How can a small helical protein grip a surface that is mostly hydrocarbon but interrupted by charges and polar groups? This site on a DUF2605 domain-containing protein from Cyanophyceae posed that problem. Its helices displayed leucines, isoleucines and a methionine alongside acidic side chains, a histidine and a tryptophan. All structures and binding outcomes described here were computed, and none was measured.

Target sequence: MAPAPSLPDPAGALLEEILVPLLQDYAESFDRGLLLLDHCPEAVMAATEQAELRLRLDEARRSLAAARALRAAAPSPMGLAMETITPWHRLVVEVWSLSARLRAVGIRP

Starting binder, 75 residues: MSKKKIEEIKKLLKKARALLKAAKKSSKEEDRADYYKAVQYWFSMLGYKFGLPPFAGIDDDKSLDEIEEKIKELE

The predicted pose of the binder on its target:
Amino acid sequence: MAPAPSLPDPAGALLEEILVPLLQDYAESFDRGLLLLDHCPEAVMAATEQAELRLRLDEARRSLAAARALRAAAPSPMGLAMETITPWHRLVVEVWSLSARLRAVGIRP
Amino acid sequence: MSKKKIEEIKKLLKKARALLKAAKKSSKEEDRADYYKAVQYWFSMLGYKFGLPPFAGIDDDKSLDEIEEKIKELE
């Protein structure tokens, strides 16, 4: 039996309207985090901690870019599990924290 | 707070209410939590971008009403 034609999914379409710009903002935040690390003295964040954050930002950039490319190629909204998004959001919060720490010592690249 | 930023926030509030209303009609309760989480993350990004005070967690329409009231206070 052929599947019935699917009706438009208003929740899925509306979710997509939020996810697209949200994921773009995450991508910009990860790029911002890497820029901040380029100007981060060891007094603000130890070198080993900086190296670890850089690796996590690089990995997140790649996984986010792959997810965005896949979603852009999809013929209909795909959704996205919150288990995937939550670690990206937490990393963004870490970038916000780094930005605030650098601003406290007058660094605003 | 600029008038442009306030209008942008109001547009997002409309989208969030429409999303959560549609989710209540068409999805399982466990899936609704994902929609609320997405809205919460979006408002968190917006709040940071505009320097707004932190909003409470968004887990129902009352949370959105509280955000709307805070925006009215900034006008």

In the starting model, the binder's first helix lay against the target's Pro10, Ala11, Leu14 and Leu15. Its second helix ran from the target's Met82 past His89 to Trp96. Each variant was made from the template, the best design up to that point, and compared with it. Substitutions always refer to the binder.

## Variant 1: positions 19 and 48

Predicted binding after L19F+Y48S was much weaker. The binder's Leu19 had rested among the target's Ala11, Leu14 and Leu15, and its Tyr48 against target Trp96. The variant could not be placed reliably, so crowding by phenylalanine and loss of the tyrosine ring remained only possible explanations.

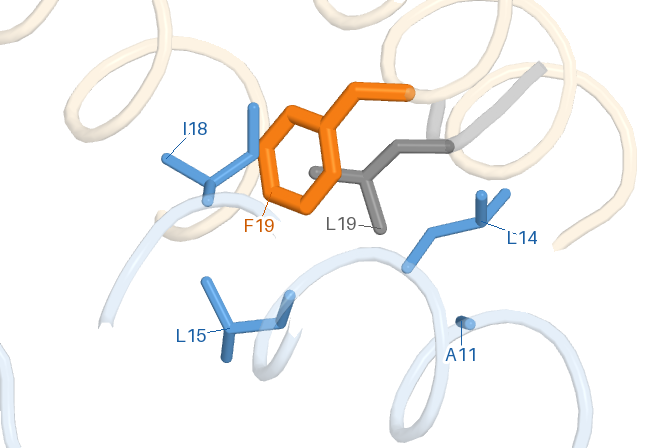
L19F near target Ala11, Leu14, Leu15 and Ile18, with the old side chain gray, the new one orange and target residues blue. Each close-up shows one of several predicted models, with close polar atoms joined by dashes; the text goes by what most predictions agree on, which may be fewer bonds.

## Variant 2: positions 15 and 44

K15Y+S44G greatly weakened modelled binding. The substitutions removed the salt bridge from binder Lys15 to target Glu17 and the hydrogen bond from binder Ser44 to target His89. Glycine also tends to destabilize helices, but no dependable arrangement emerged to distinguish these effects.

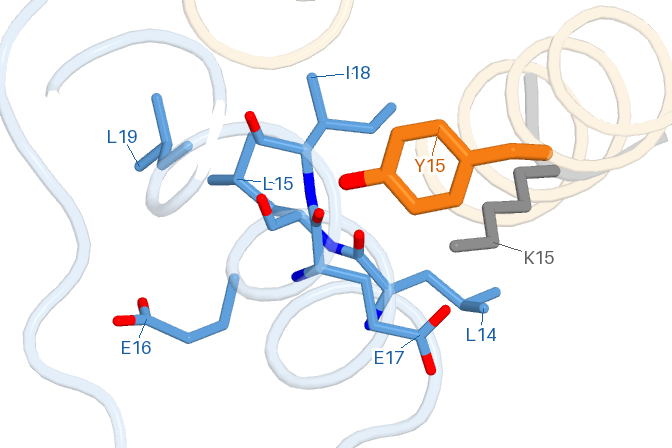
K15Y laid onto the earlier pose, near target Leu14, Glu17 and Ile18.

## Variant 3: positions 22 and 44

Relative to the template, A22S+S44Y sharply lowered predicted affinity. Serine at 22 kept alanine's contact with target Ala11 but lost Pro10. Tyrosine at 44 leaned against target His89 without the former hydrogen bond. Either loss could have mattered.

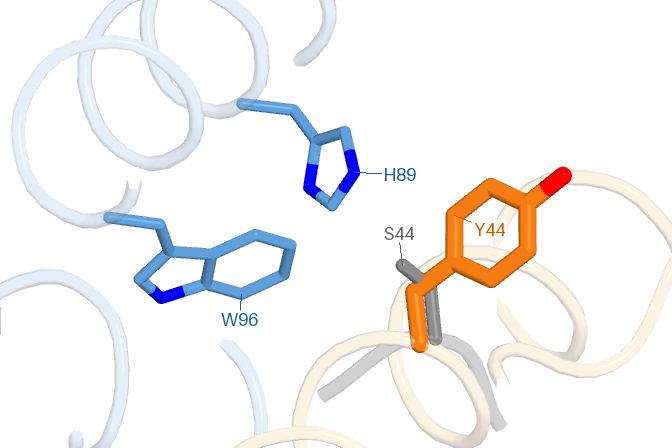
S44Y beside target His89 and Trp96.

## Variant 4: positions 38 and 44

A38I+S44Q was predicted to be beneficial. On the second helix, alanine at 38 had reached only target Met82, whereas isoleucine also met the target's Leu15, Leu19 and Ile85, apparently filling a hydrophobic hollow. Glutamine at 44 preserved the hydrogen bond to target His89. Their separate contributions were unresolved, and the pair entered the template.

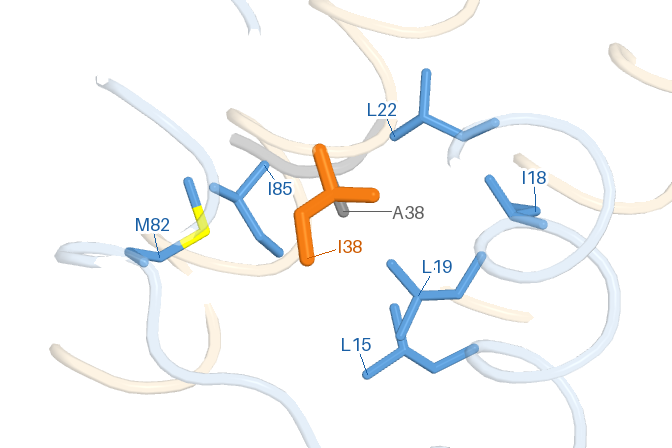
A38I among target Leu15, Leu19, Met82 and Ile85.

## Variant 5: positions 22 and 38

The A22S+I38M variant's engagement with the target likely faded. Methionine reached the same target residues as isoleucine, though its flexible chain may have cost more to immobilize. Serine at 22 gained a hydrogen bond to the backbone of target Ala11 but again gave up Pro10, and binder Met45 lost target Trp96.

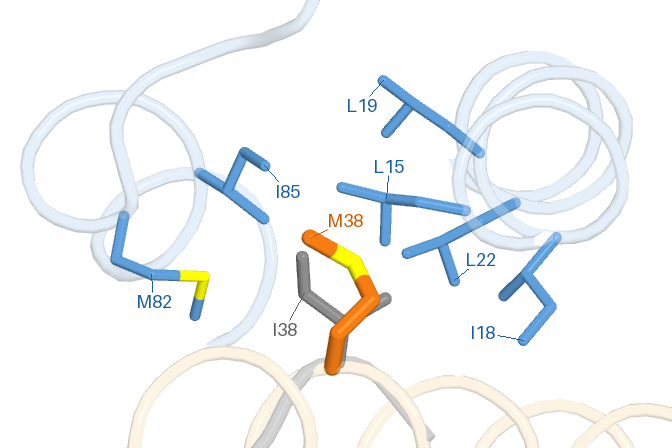
I38M among target Leu15, Leu19, Met82 and Ile85.

## Variant 6: positions 35 and 41

For Y35F+Y41L, computed binding moved steeply downward. Phenylalanine at 35 retained the contacts with target Ala11 and Leu15. Tyrosine at 41 had spanned the target's Met82, Ile85, Thr86 and His89, hydrogen-bonding to Thr86, while leucine kept only His89. Loss of that broad ring was the likelier cause.

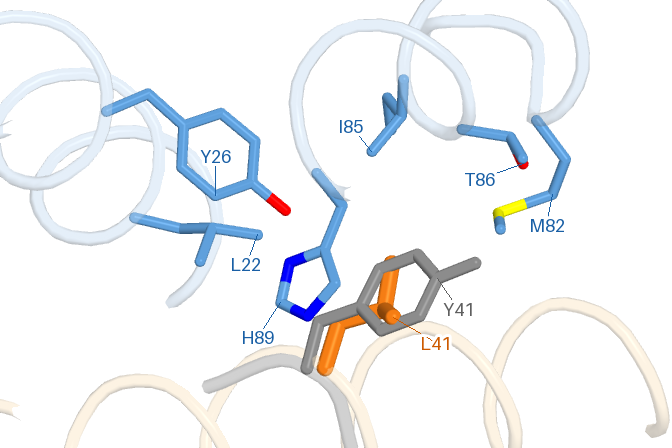
Y41L facing target Met82, Ile85, Thr86 and His89.

## Variant 7: positions 39 and 42

Predicted binding after V39I+W42A was stronger. Isoleucine at 39, like valine, only grazed target Ile18. Tryptophan at 42 had covered the target's Ile18, Pro21, Leu22 and Asp25, which alanine largely vacated. However, binder Tyr41 now reached target Leu22, suggesting that removing bulk let the helix settle better. Both substitutions were carried forward.

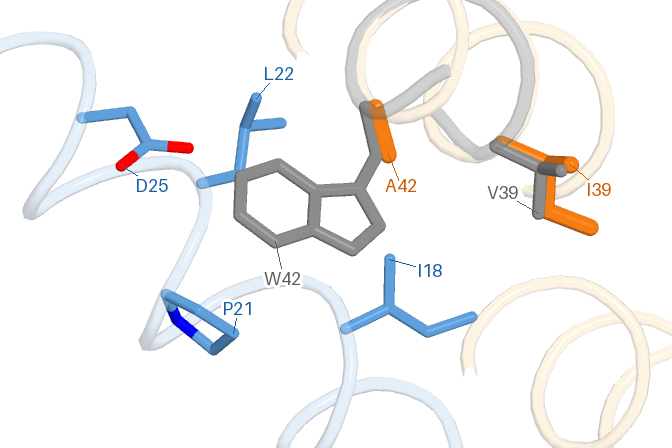
W42A and V39I near target Ile18, Pro21, Leu22 and Asp25.

## Variant 8: positions 15 and 41

K15L+Y41F left modelled binding essentially unchanged. Leucine at 15 lay against target Glu17 and Ile18, as lysine did in this template. Phenylalanine at 41 kept the target's Met82, Ile85 and His89 but lost Leu22 and Thr86, hydrogen bond included. That bond thus seemed dispensable, although the template stayed as it was.

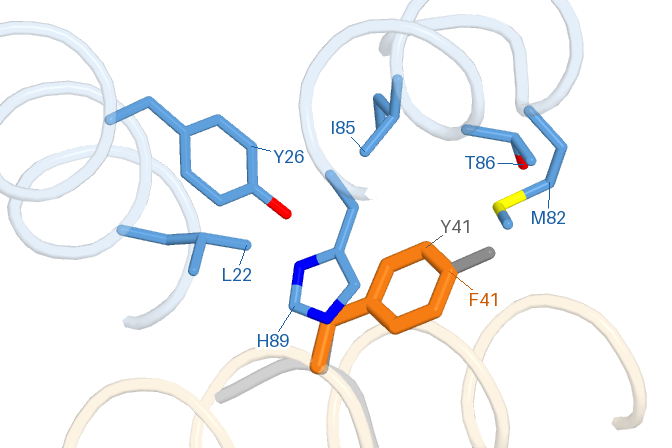
Y41F facing target Leu22, Met82, Ile85, Thr86 and His89.

## Variant 9: positions 35 and 49

Against the template, Y35K+K49R greatly lowered predicted affinity, and the binder docked differently. Tyrosine at 35 had covered target Ala11 and Leu15, nonpolar partners poorly suited to lysine, which found no lasting contact. Arginine at 49 met the target's Pro21 and Leu22 and formed a salt bridge with Asp25, which lysine had only brushed, but this evidently did not compensate.

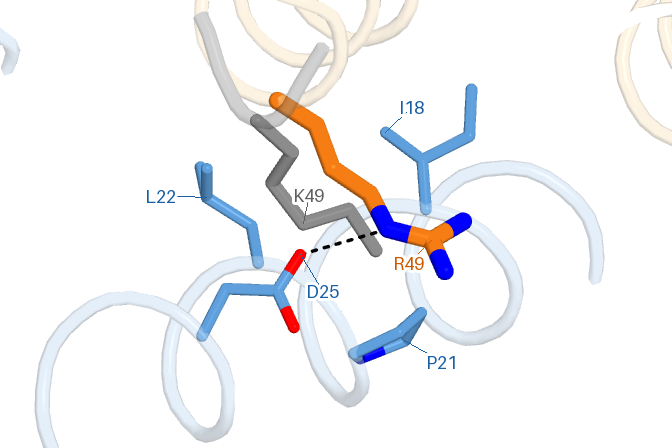
K49R near target Pro21, Leu22 and Asp25, with the old binder laid onto the new pose.

## Variant 10: positions 45 and 48

M45L+Y48I was predicted to be highly detrimental. Methionine at 45 had extended among the target's Asp25, Tyr26, His89, Val92 and Trp96. In an altered pose, leucine instead faced target Ile18, Pro21 and Leu22, while isoleucine at 48 occupied much of methionine's former site. The branched replacements perhaps could not reproduce the original fit.

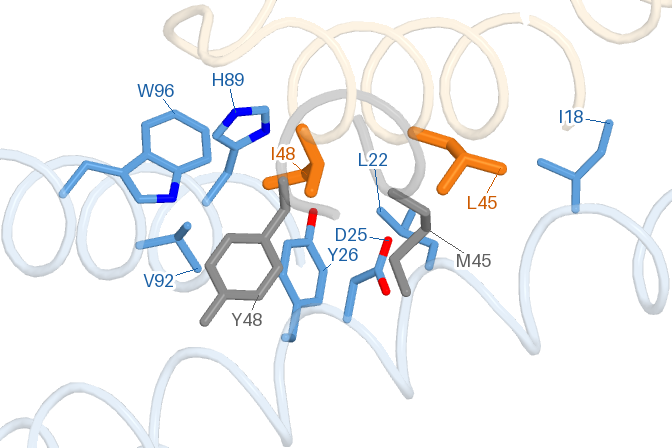
M45L and Y48I near target Leu22, Tyr26, His89 and Trp96, with the old binder laid onto the new pose.

## Variant 11: positions 26 and 42

The S26R+A42M variant's hold on the target likely loosened. Arginine at 26 turned a glancing contact with target Asp9 into a salt bridge, and methionine at 42 pressed against target Ile18 and Leu22. Meanwhile, the binder's Leu12 and Lys15 lost target Ile18, and its Tyr41 lost target Leu22. Renewed bulk at 42 may have displaced these neighbours.

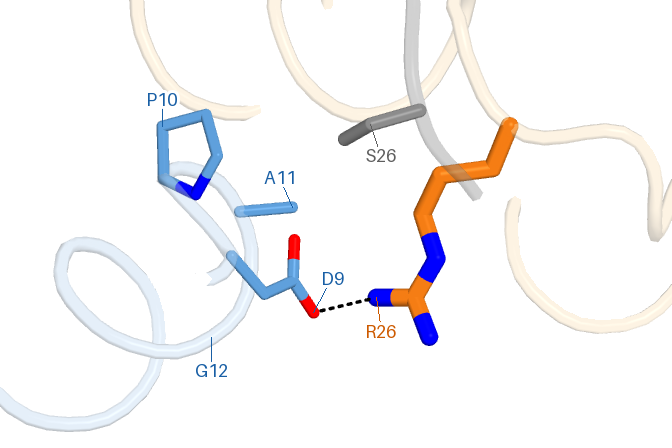
S26R beside target Asp9, Pro10 and Ala11.

## Variant 12: positions 15 and 39

With K15E+I39Q, computed binding fell steeply, and no credible complex emerged. Lysine at 15 had adjoined target Glu17, so glutamate there could have been repelled. Glutamine also brought polarity to a position bordering target Ile18. Neither explanation could be checked.

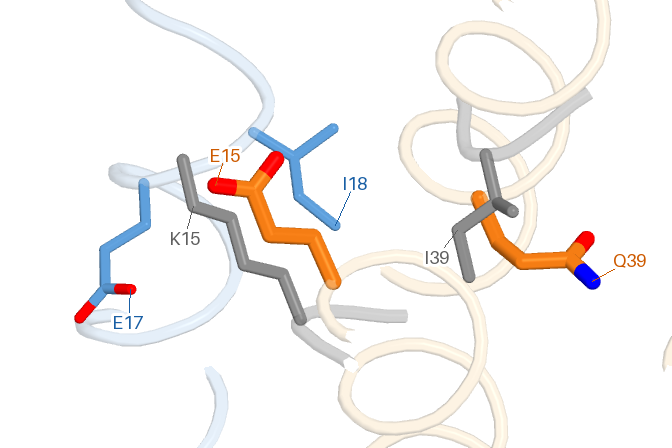
K15E and I39Q laid onto the earlier pose, near target Glu17 and Ile18.

## Variant 13: positions 16 and 19

Predicted binding after A16M+L19Y was much weaker, and the pose changed. Leucine at 19 had nestled among the target's Ala11, Leu14, Leu15 and Ile18; tyrosine met only Pro10 and Ala11. Methionine at 16, previously a peripheral alanine, took up target Leu14. As with phenylalanine earlier, a ring at 19 may have been too large.

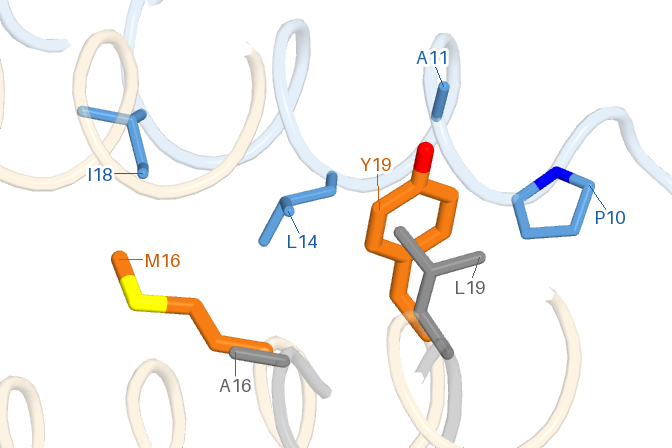
L19Y and A16M near target Pro10, Ala11, Leu14 and Ile18, with the old binder laid onto the new pose.

## Variant 14: positions 20 and 41

L20I+Y41F strengthened modelled binding. Neither leucine nor isoleucine at 20 made lasting contact with the target. Phenylalanine at 41 gave up the hydrogen bond but this time retained the target's Leu22, Met82, Ile85, Thr86 and His89. Since Y41F had brought no gain alongside K15L, it could not be credited alone, and the contacts did not explain the improvement. Both substitutions joined the template.

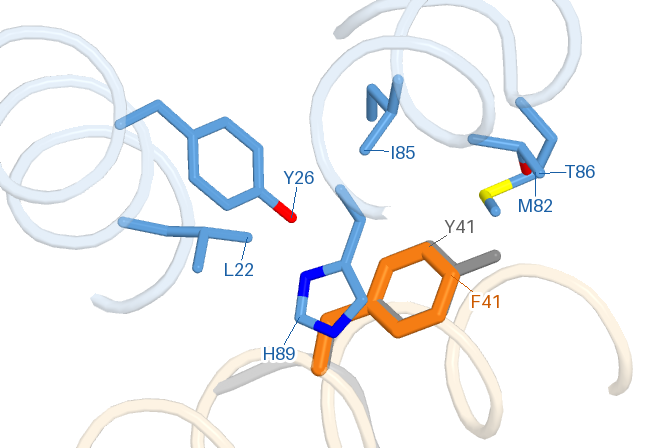
Y41F against target Leu22, Met82, Ile85, Thr86 and His89.

## Variant 15: positions 15 and 48

Compared with this template, K15L+Y48E sharply lowered predicted affinity. Leucine at 15 left target Glu17 and spread over Ala11, Leu14, Leu15 and Ile18. Glutamate at 48 still touched target Trp96, but offered a charge in place of an aromatic face. Because K15L had been tolerated in variant 8, the glutamate was the stronger suspect.

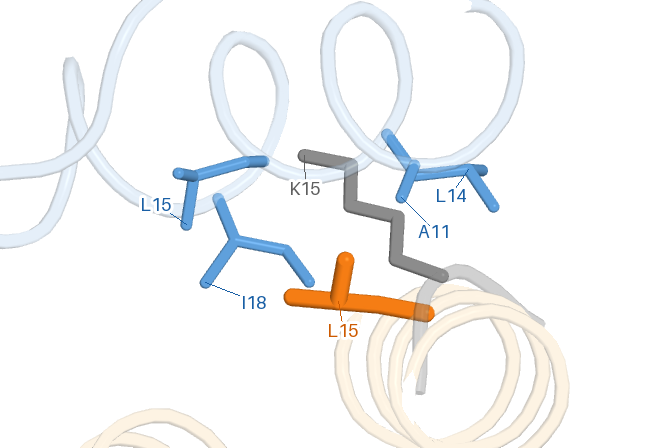
K15L near target Ala11, Leu14, Leu15 and Ile18, with the old binder laid onto the new pose.

## Variant 16: positions 26 and 28

S26E+K28L was predicted to be roughly neutral and was not retained. Where serine had skimmed target Asp9, glutamate met target Pro10 and hydrogen-bonded to the backbone of Ala11. Leucine at loop position 28 made slight contact with target Ala11. Such exposed contacts probably offered little advantage over contact with water.

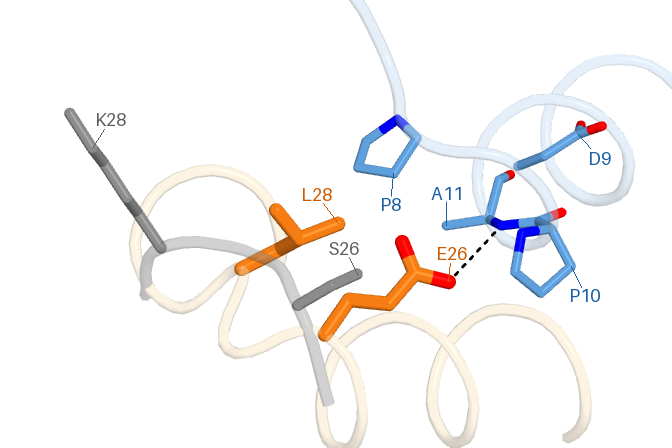
S26E and K28L near target Asp9, Pro10 and Ala11.

## Variant 17: positions 22 and 59

The A22E+D59E variant's engagement likely remained about steady, leaving the template in place. Glutamate at 22 kept target Pro10 and Ala11 and added Leu14, presumably through its methylene groups. Loop position 59 had no persistent target partner with either acid.

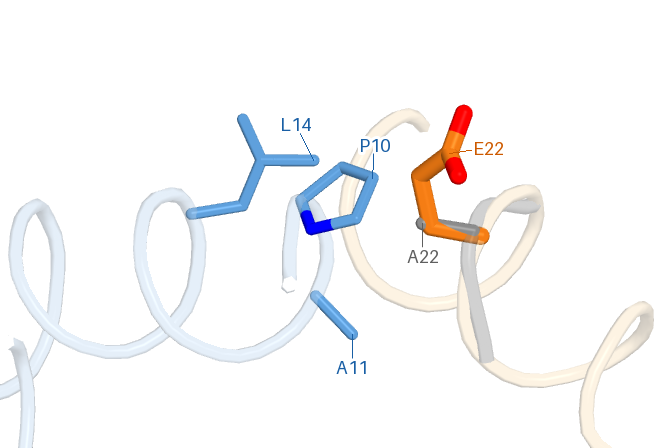
A22E against target Pro10, Ala11 and Leu14.

## Variant 18: positions 22 and 26

For A22E+S26E, computed binding showed no clear movement, and the pair was not adopted. Glutamate at 22 again added target Leu14, while glutamate at 26 came close to the similarly charged target Asp9. Water at this edge may have screened the repulsion.

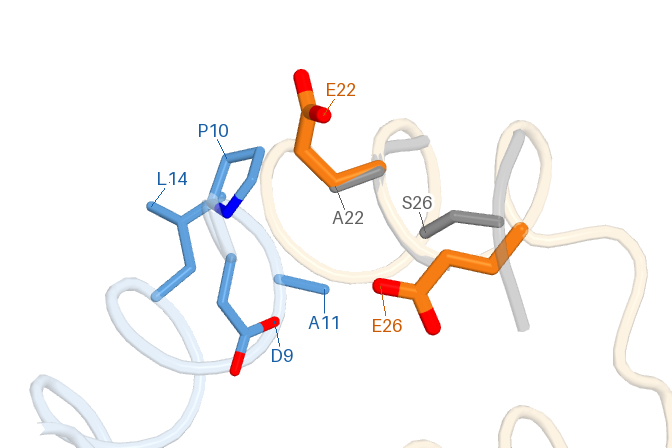
A22E and S26E near target Asp9, Pro10, Ala11 and Leu14.

## Variant 19: positions 39 and 44

Predicted binding after I39L+Q44W was weaker. Leucine at 39 stayed as marginal to target Ile18 as isoleucine had been. Tryptophan at 44 scarcely reached target His89, forfeiting glutamine's hydrogen bond, and binder Phe41 lost target Leu22. The missing bond was a plausible cause, as with glycine and tyrosine at 44.

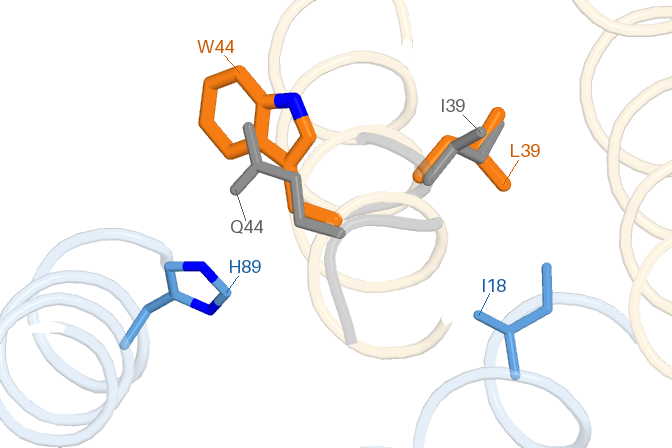
Q44W and I39L near target His89 and Ile18.

## What the predictions favor

The best design was variant 14, which carried L20I+A38I+V39I+Y41F+W42A+S44Q. Its interface was modelled with confidence, and its predicted binding was far better than that of the starting binder.

Final sequence: MSKKKIEEIKKLLKKARALIKAAKKSSKEEDRADYYKIIQFAFQMLGYKFGLPPFAGIDDDKSLDEIEEKIKELE

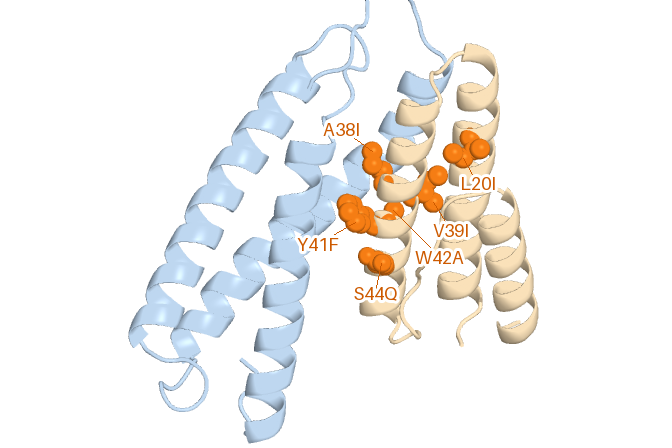
The final complex, with the target pale blue, the binder pale orange and side chains that differ from the start as orange spheres.

Because substitutions came in pairs, preferences at single positions remained inferences. The predictions favored a fitted hydrophobic core: binder Leu19 against target Ala11, Leu14 and Leu15; an aromatic residue at 35 over target Leu15; Ile38 between target Leu15, Met82 and Ile85; and a ring at 41, with no need for a hydroxyl, spanning target Leu22 to His89. Beyond that core, they favored a modest hydrogen-bonding residue such as glutamine at 44 for target His89, flexible Met45 reaching target Tyr26, Val92 and Trp96, and Tyr48 against that same tryptophan. A small residue at 42 appeared to leave room for its neighbours.

The changes to avoid, on these predictions, were rings at 19 or 44, bulk at 42, serine at 22, an acid at 15 and charges at 35 or 48. New salt bridges and hydrogen bonds at the rim brought no evident gain, so the models favored preserving the fit of the nonpolar core over adding peripheral contacts.